The target is the endoribonuclease YbeY from Enterobacterales.

Target sequence: MGQLILNLQIACKNTINLPKESAFYRWISATFHIINPCYKHNEITIRLVEKEESLYLNKTYRGINKATNILSFLLKIPINIDTLLLGDLIICRDILEQEAKEQNKKSEEHWAHIVIHGTLHLLGYNHINNIEAQIMEELETKILVDLNYRDPYFIDKDKL

Starting minibinder: MKLTEETKKKRIEYAIQKRIELKARQDVKSIKMKDGYLYIETEDGIEVYDNSDFGLEVYDYND

Predicted structure:
Amino acid sequence: MGQLILNLQIACKNTINLPKESAFYRWISATFHIINPCYKHNEITIRLVEKEESLYLNKTYRGINKATNILSFLLKIPINIDTLLLGDLIICRDILEQEAKEQNKKSEEHWAHIVIHGTLHLLGYNHINNIEAQIMEELETKILVDLNYRDPYFIDKDKL
Amino acid sequence: MKLTEETKKKRIEYAIQKRIELKARQDVKSIKMKDGYLYIETEDGIEVYDNSDFGLEVYDYND
């Protein structure tokens, strides 16, 4: 397991109650601890954006004309260095926090879940089919529980 | 997923820009694309990559 370099870019106007950089580092490091011992160098940029930039990026790079909570940009660069992971997580805090409110989740729990989810995409996980989705959800749950967050499955989604 | 040619171009441009930024911390002298190949000149020589192994994948939460 290599070292994590985290670059946090705050490009949204309202910075009140944003997670601290140490929280992002903790969530991503926990994910790397569970998932990927083989990368020697890990560099991730987290960019916090307004809805307008989220929409622009989603339209430009996925062809979808809407803002979204997170976009994961996995860089596939076959360079002749030891194992290297480079990726960007583009997060619209307004959408993420609206989702937390609508789902009756604590803001920190939803931030952790979304960041871990995006990090798993950068590590090559997808949920295109039911098997991949189950694997990814189980990993998310394991990582969240290791960080002392609630297990989404054992809290019983019917009670939320 | 079937991407438009414009989206494919934008993804490649993004990856090239990030490669330039990464190599600015190293000894990259030039980066060029020609006929579906990426050429990166360094102090140690020229690295050549197939476009199929170079680029950007983009996911939202539901992908």

Every structure and every verdict on binding here comes from computation, not measurement.

## Mutant 1

The binder receives two swaps, Met1→Arg/Tyr59→Phe. Met1 has no lasting contact with the target. Tyr59, in the binder's fourth strand, pairs its backbone with target Ser72 and rests against Leu74, His121 and Asn126.

Predicted binding goes up, and this mutant becomes the baseline. Phe59 keeps the backbone pairing and touches target Ser72, Leu74 and His121, so the hydroxyl seems dispensable. Arg1 reaches target Ile64, though it sits near the like-charged Arg62, and binder Arg19 gains a hydrogen bond to target Asn80. Neither swap can be credited alone.

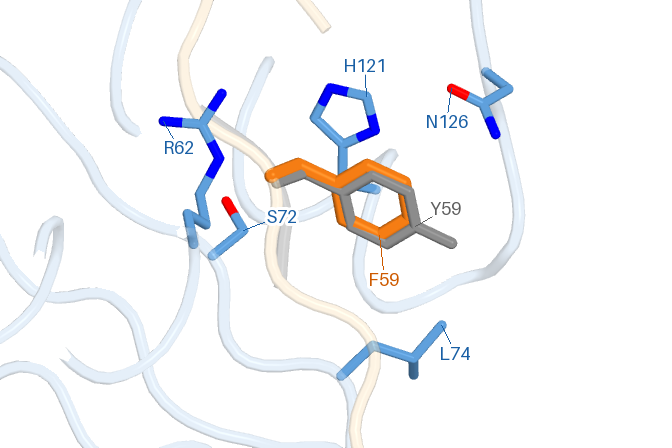
Tyr59→Phe near target Ser72, Leu74, His121 and Asn126, with the old side chain in gray, the new one in orange and target residues in blue. These views use one predicted model apiece and draw its polar contacts as dashes; some don't hold up in repeat predictions, and the text doesn't count them.

## Mutant 2

Glu57→Leu changes the same binder strand. Glu57 pairs its backbone with target Leu74, touches Leu74 and Lys76, and forms a salt bridge with that lysine.

Checked in silico, the swap looks like a major downgrade, and the baseline stands. No reliable binding arrangement emerges. Leucine cannot pair with the lysine's charge, which is a plausible cause.

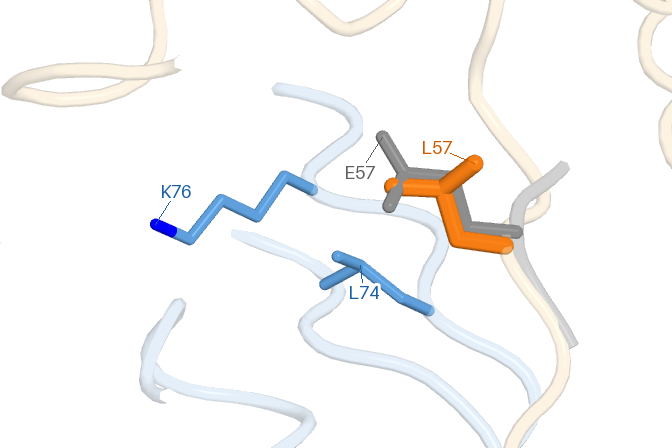
Glu57→Leu beside target Leu74 and Lys76.

## Mutant 3

Thr7→Val alters the binder's helix, where the threonine leans against target Tyr61.

Once this swap is made, the binder is expected to grip far more loosely than the baseline, so it is dropped. Its placement on the target becomes uncertain. Valine is about the same size but lacks the hydroxyl; the contacts do not explain why that should cost so much.

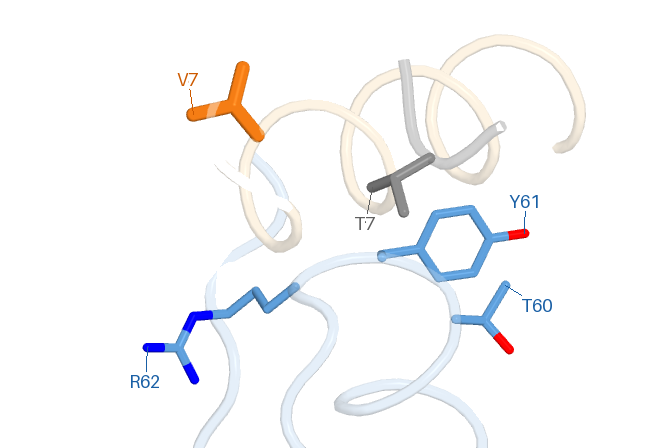
Thr7→Val, overlaid on the earlier design's pose, with target Thr60, Tyr61 and Arg62.

## Mutant 4

Phe59→Leu replaces the binder ring that lies against target Ser72, Leu74 and His121, at a position whose backbone bonds to Ser72.

This mutant is predicted to bind much less strongly than the baseline and is not kept. It has no trustworthy docked structure. Leucine's branched shape may fit poorly where the flat ring lay, but that does not establish a need for a ring.

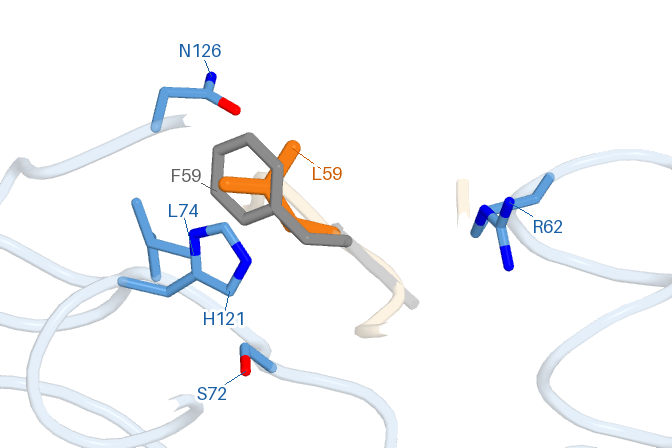
Phe59→Leu among target Arg62, Ser72, Leu74, His121 and Asn126.

## Mutant 5

Tyr49→His falls in the binder's third strand. The tyrosine touches target Pro78 and Asn80 and hydrogen-bonds to the latter.

Applied to the baseline, the swap yields a far looser binder in the model, so Tyr49 stays. The complex cannot be placed with confidence. Histidine is shorter and more polar, and may neither cover the proline as well nor reach the asparagine.

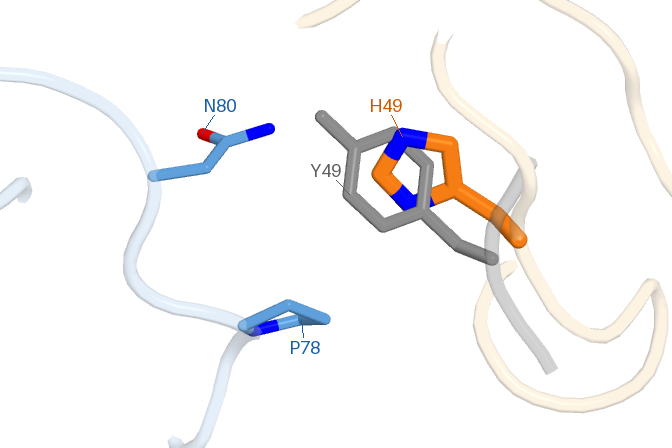
Tyr49→His, superposed on the earlier design's pose, beside target Pro78 and Asn80.

## Mutant 6

In Glu57→Leu/Tyr61→Gln, the first swap again removes the partner of target Lys76. Binder Tyr61, in the loop after the fourth strand, rests on target Ile114 and His117, while its backbone bonds to His117 and His127.

The pair is likely a severe setback for predicted binding, and the baseline holds. No dependable pose results. Glu57→Leu does as much by itself, so this says little about glutamine at position 61.

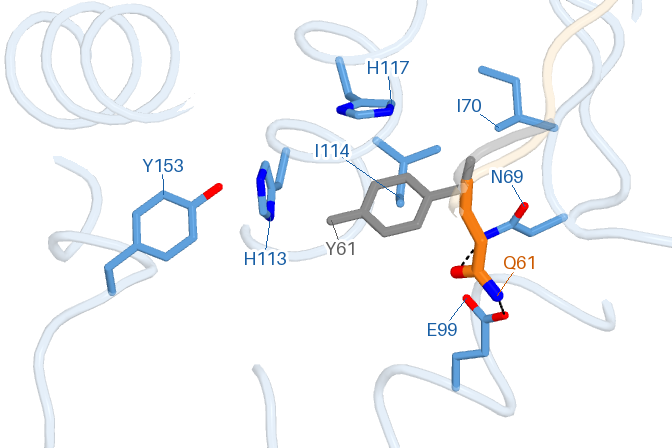
Tyr61→Gln near target Asn69, Glu99, Ile114 and His117.

## Mutant 7

Leu22→Tyr/Tyr61→Glu combines a helix swap with a loop swap. Binder Leu22 touches target Ile81, and binder Tyr61 holds its place against target Ile114, His117 and His127.

Computed binding rises, making this the new baseline. Tyr22 lies against target Thr83 and Leu85. Glu61 preserves the tyrosine's contacts and adds a hydrogen bond to target Asn69, despite the nearby negative charge of Glu99. Binder Phe59 now touches target Asn126, while binder Arg19 loses its bond to Asn80. The new contacts may account for the gain, but the two swaps cannot be separated here.

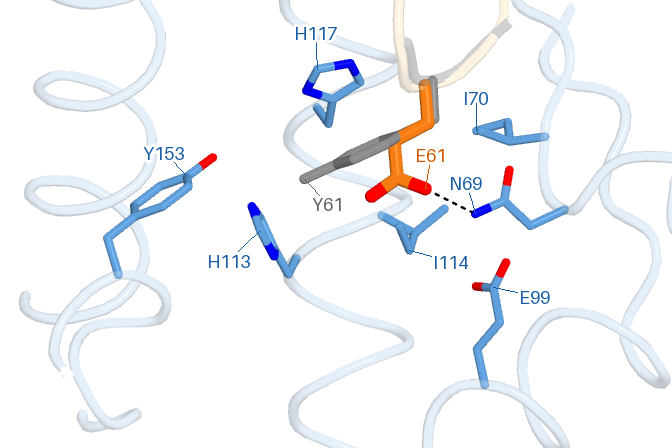
Tyr61→Glu with target Asn69, Glu99, Ile114 and His117.

## Mutant 8

Lys18→Trp/Glu57→Asp changes two charged binder residues. Lys18, on the helix, touches target Leu75 and forms a salt bridge with Asp88. Glu57 bonds to the backbone of target Leu74 and pairs with Lys76.

In silico this looks like a downgrade, and neither swap is retained. Trp18 still meets Leu75 but offers Asp88 only a neutral hydrogen bond. Asp57 keeps the backbone bond and salt bridge, with less surface against Lys76. Binder contacts with target Thr83, Asn126 and His127 also lapse. The lost charge pair with Asp88 is a reasonable suspect.

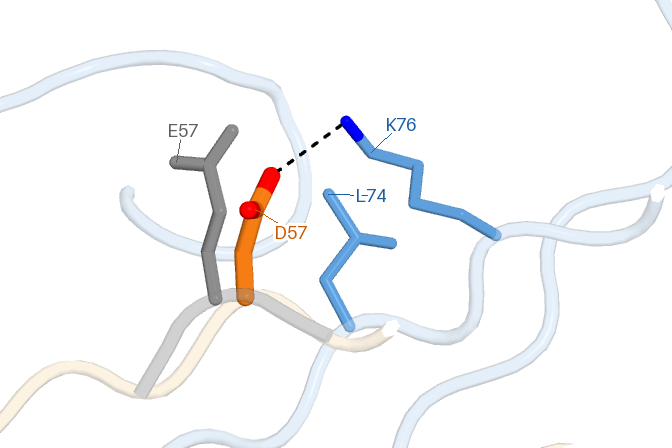
Glu57→Asp next to target Leu74 and Lys76.

## Mutant 9

Both swaps in Thr7→Lys/Tyr22→Phe lie on the binder's helix. Thr7 touches target Tyr61, and Tyr22 touches target Thr83 and Leu85.

With both made, the modelled grip is far looser, and the baseline is unchanged. Lys7 only grazes target Thr60, Arg62 and Gly63, whereas Phe22 keeps the tyrosine's partners and adds Glu43. That, along with the earlier valine result, casts suspicion on position 7.

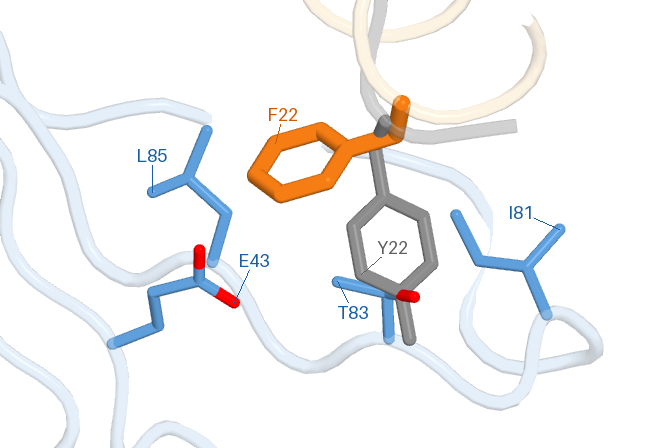
Tyr22→Phe near target Glu43, Ile81, Thr83 and Leu85.

## Mutant 10

Tyr14→Arg replaces a binder helix residue whose ring meets target Tyr61, Phe73 and Leu75 and which hydrogen-bonds to Asp88.

The mutant is computed to bind much more weakly than the baseline and is set aside. The prediction settles on no credible complex. Arginine could in principle pair with Asp88, but it probably cannot replace a ring in this largely hydrophobic patch.

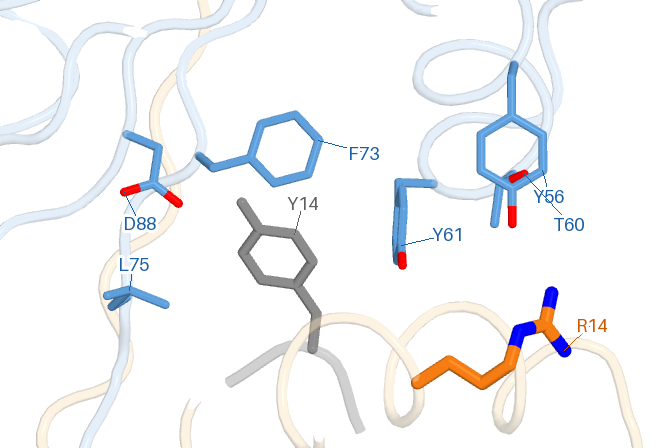
Tyr14→Arg, mapped onto the earlier design's pose, among target Tyr61, Phe73, Leu75 and Asp88.

## Mutant 11

Tyr22→Val shrinks the binder side chain lying against target Thr83 and Leu85.

The swap yields a predicted binder roughly equivalent to the baseline, which keeps Tyr22. Val22 touches only Thr83, but binder Lys18 picks up target Leu85, and binder Gln26 touches target Asp82 and bonds to its backbone. Neighbors seem able to compensate, so a ring is apparently optional here.

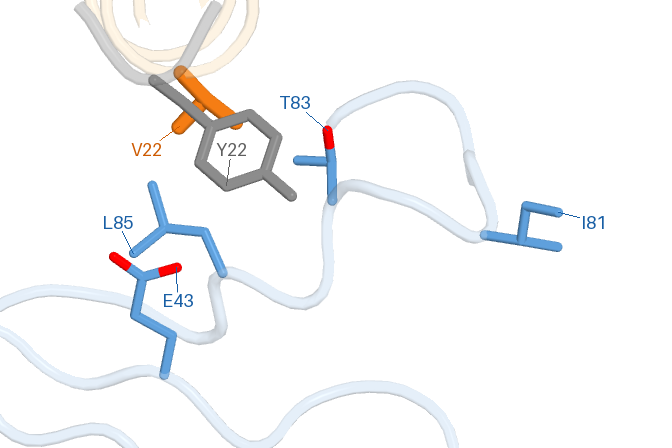
Tyr22→Val with target Glu43, Ile81, Thr83 and Leu85.

## Mutant 12

Arg19→Leu/Asp53→Asn removes two binder charges. Arg19, on the helix, just brushes target Ile77, and Asp53, in a loop, rests against target Pro78.

This is likely a setback for modelled binding, so the baseline remains. Leu19 makes only glancing contact with target Ile77, Thr83 and Leu85, and Asn53 does the same with Lys76, Ile77 and Pro78. Binder Tyr14 also loses target Leu75. Looser packing may be the cause, though either swap could be responsible.

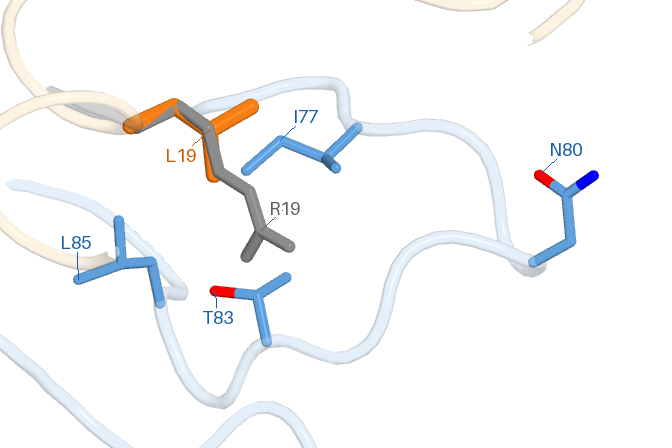
Arg19→Leu near target Ile77, Asn80, Thr83 and Leu85.

## Mutant 13

Tyr14→Arg/Leu56→Ile alters two binder residues that share target Phe73 and Leu75. Leu56 reaches them from the fourth strand, and Tyr14 from the helix, where it also meets target Tyr61 and Asp88.

Predicted binding falls steeply, and the pair is discarded. The binder's position is again unresolved. Tyr14→Arg suffices for such a fall, so all that can be said of Ile56 is that it brings no rescue.

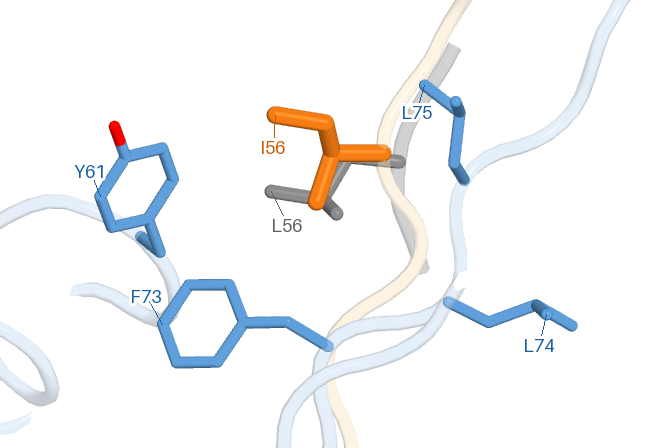
Leu56→Ile beside target Tyr61, Phe73, Leu74 and Leu75.

## Mutant 14

Phe54→Pro/Glu61→Tyr changes the loops flanking the binder's fourth strand. Phe54 covers target Ile77 and Pro78. Glu61 bonds to target Asn69, touches Ile114 and His117, and ties its backbone to His117 and His127.

The computational check shows a large downgrade, leaving the baseline in place. Pro54 makes no persistent contact. Binder Tyr61 gives up the Asn69 bond but keeps the rest, and binder Val58 gains contact with target Tyr61. Uncovering Ile77 and Pro78 is the likelier cause, perhaps compounded by proline's constraint on the backbone.

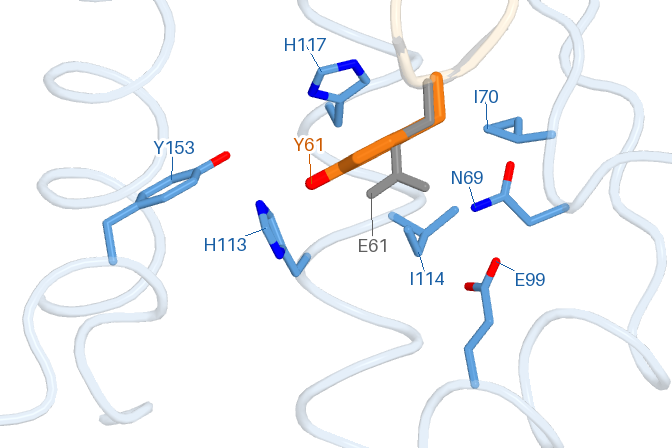
Glu61→Tyr among target Asn69, Glu99, Ile114 and His117.

## Mutant 15

Arg11→Tyr replaces a binder helix residue that lies along target Tyr61 and hydrogen-bonds to its backbone.

After this swap, the binder is expected to hold on far more loosely, so Arg11 stays. The model offers no convincing pose. A stiff ring probably cannot reproduce the way a long, flexible arginine both contacts that residue and reaches its backbone.

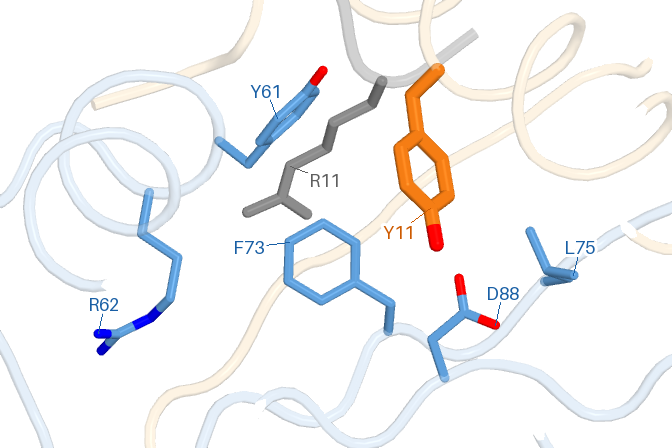
Arg11→Tyr, placed on the earlier design's pose, with target Tyr61, Arg62 and Phe73.

## Mutant 16

Arg19→Phe changes the binder helix position that only skims target Ile77.

This mutant is predicted to bind more strongly and takes over as the baseline. Phe19 sits firmly against Ile77, and as the only swap it earns the credit. A broad hydrophobic ring seems to close a gap that neither arginine nor the leucine of mutant 12 fills.

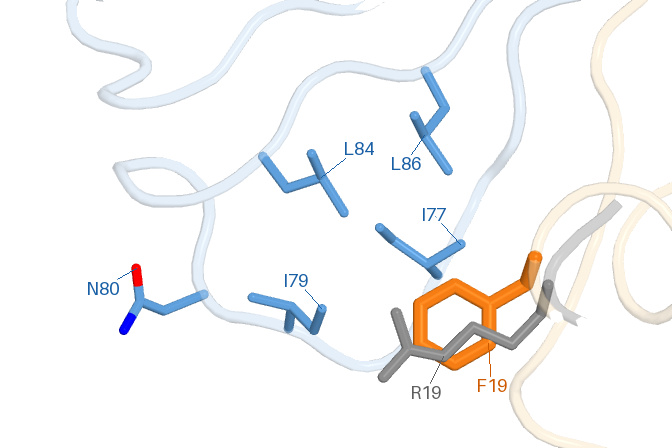
Arg19→Phe near target Ile77, Ile79, Asn80, Leu84 and Leu86.

## Mutant 17

Glu61→Tyr is now made alone. Binder Glu61 bonds to target Asn69 and touches it, Ile114 and His117, sits near Glu99, and has backbone bonds to His117 and His127.

The result is a computed binder on a par with the baseline, which retains Glu61. The tyrosine meets target Ile70, Ile114 and His117, bonds to His113 and keeps the backbone link to His127. One set of contacts apparently substitutes for the other. Although the baseline has since changed, this points toward Phe54→Pro as the problem in mutant 14.

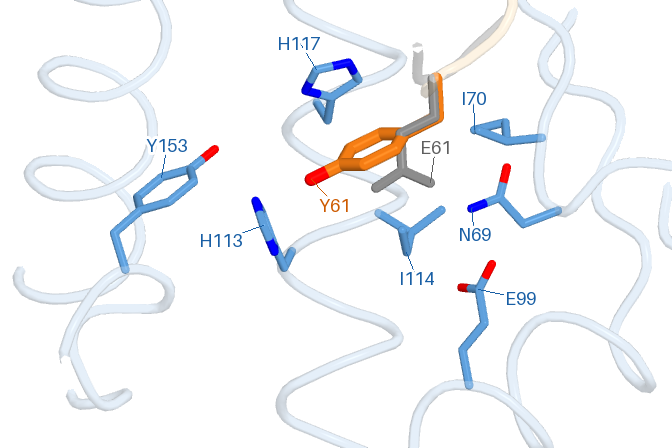
Glu61→Tyr beside target Asn69, Ile70, His113, Ile114 and His117.

## Mutant 18

Glu57→Asp/Phe59→Ser shortens two side chains on the binder's fourth strand. Glu57 pairs with target Lys76, Phe59 touches target Ser72, His121 and Asn126, and their backbones bond to Leu74 and Ser72 respectively.

For predicted binding this is likely a wash, and the baseline carries on. Both backbone bonds survive. Asp57 keeps the salt bridge and touches Leu74, Ser59 rests against only His121, and binder Asp53 loses target Pro78. Strand pairing and an acid at 57 seem to matter more than bulk at 59. The contacts do not explain why serine is tolerated here when leucine fares so badly in mutant 4.

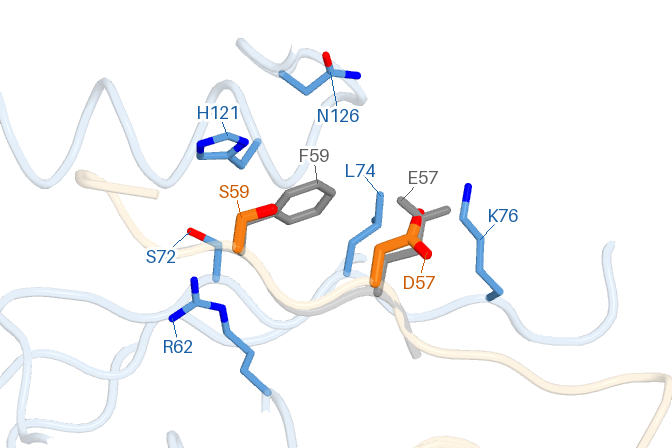
Glu57→Asp/Phe59→Ser along target Ser72, Leu74, Lys76, His121 and Asn126.

## Mutant 19

Arg11→Leu/Arg25→His replaces two arginines on the binder's helix. Arg11 touches target Tyr61 and bonds to its backbone, while Arg25 forms a salt bridge with target Glu43.

Modelled binding goes down, and the swaps are not adopted. Leu11 still touches Tyr61 but cannot make the hydrogen bond, and His25 has no stable partner. Either lost polar link, or both, could explain the drop.

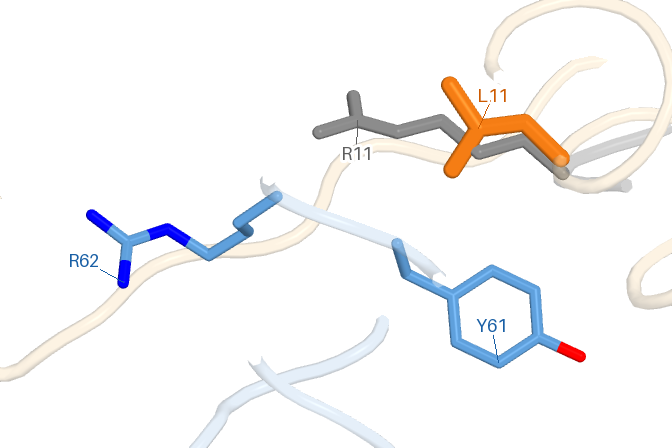
Arg11→Leu next to target Tyr61 and Arg62.

## The final design

The best design is mutant 16, which carries Met1→Arg/Arg19→Phe/Leu22→Tyr/Tyr59→Phe/Tyr61→Glu. It is predicted to bind far better than the starting minibinder, with a confidently modelled interface.

Final sequence: RKLTEETKKKRIEYAIQKFIEYKARQDVKSIKMKDGYLYIETEDGIEVYDNSDFGLEVFDEND

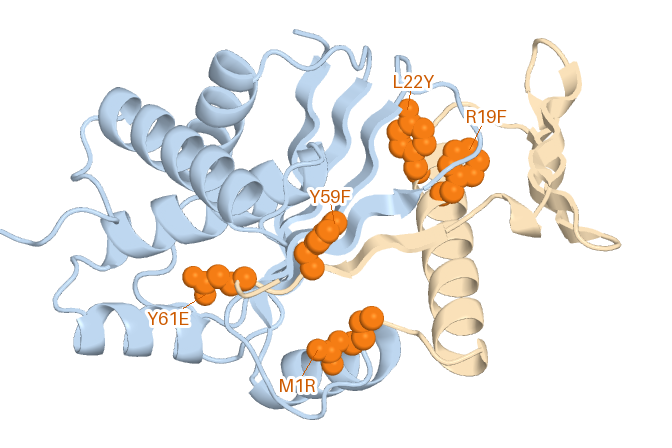
The whole final complex, with the target in pale blue, the binder in pale orange and side chains that differ from the start as orange spheres.

## What this target wants

The predictions favor a binder strand whose backbone, at positions 55, 57 and 59, pairs with target Lys76, Leu74 and Ser72. Position 57 does best with an acid facing Lys76. Position 59 accepts phenylalanine or tyrosine, and serine alongside Asp57, but fares poorly with leucine.

They also favor covering the target's hydrophobic surface, with binder Tyr14 and Leu56 at Phe73, and binder Phe19, Tyr49 and Phe54 around Ile77 and Pro78. Phenylalanine at 19 is the only gain traced to a single swap. Along the binder's helix, Thr7 and Arg11 are preferred against target Tyr61. The salt bridges from binder Lys18 to target Asp88 and binder Arg25 to target Glu43 look worth keeping, though both are tested only in double mutants. There is latitude at binder position 22, which takes tyrosine or valine, and at 61, which takes glutamate or tyrosine.

On these predictions, the swaps to avoid are valine at 7, tyrosine at 11, arginine at 14, histidine at 49 and leucine at 57 or 59, and probably also lysine at 7 and proline at 54.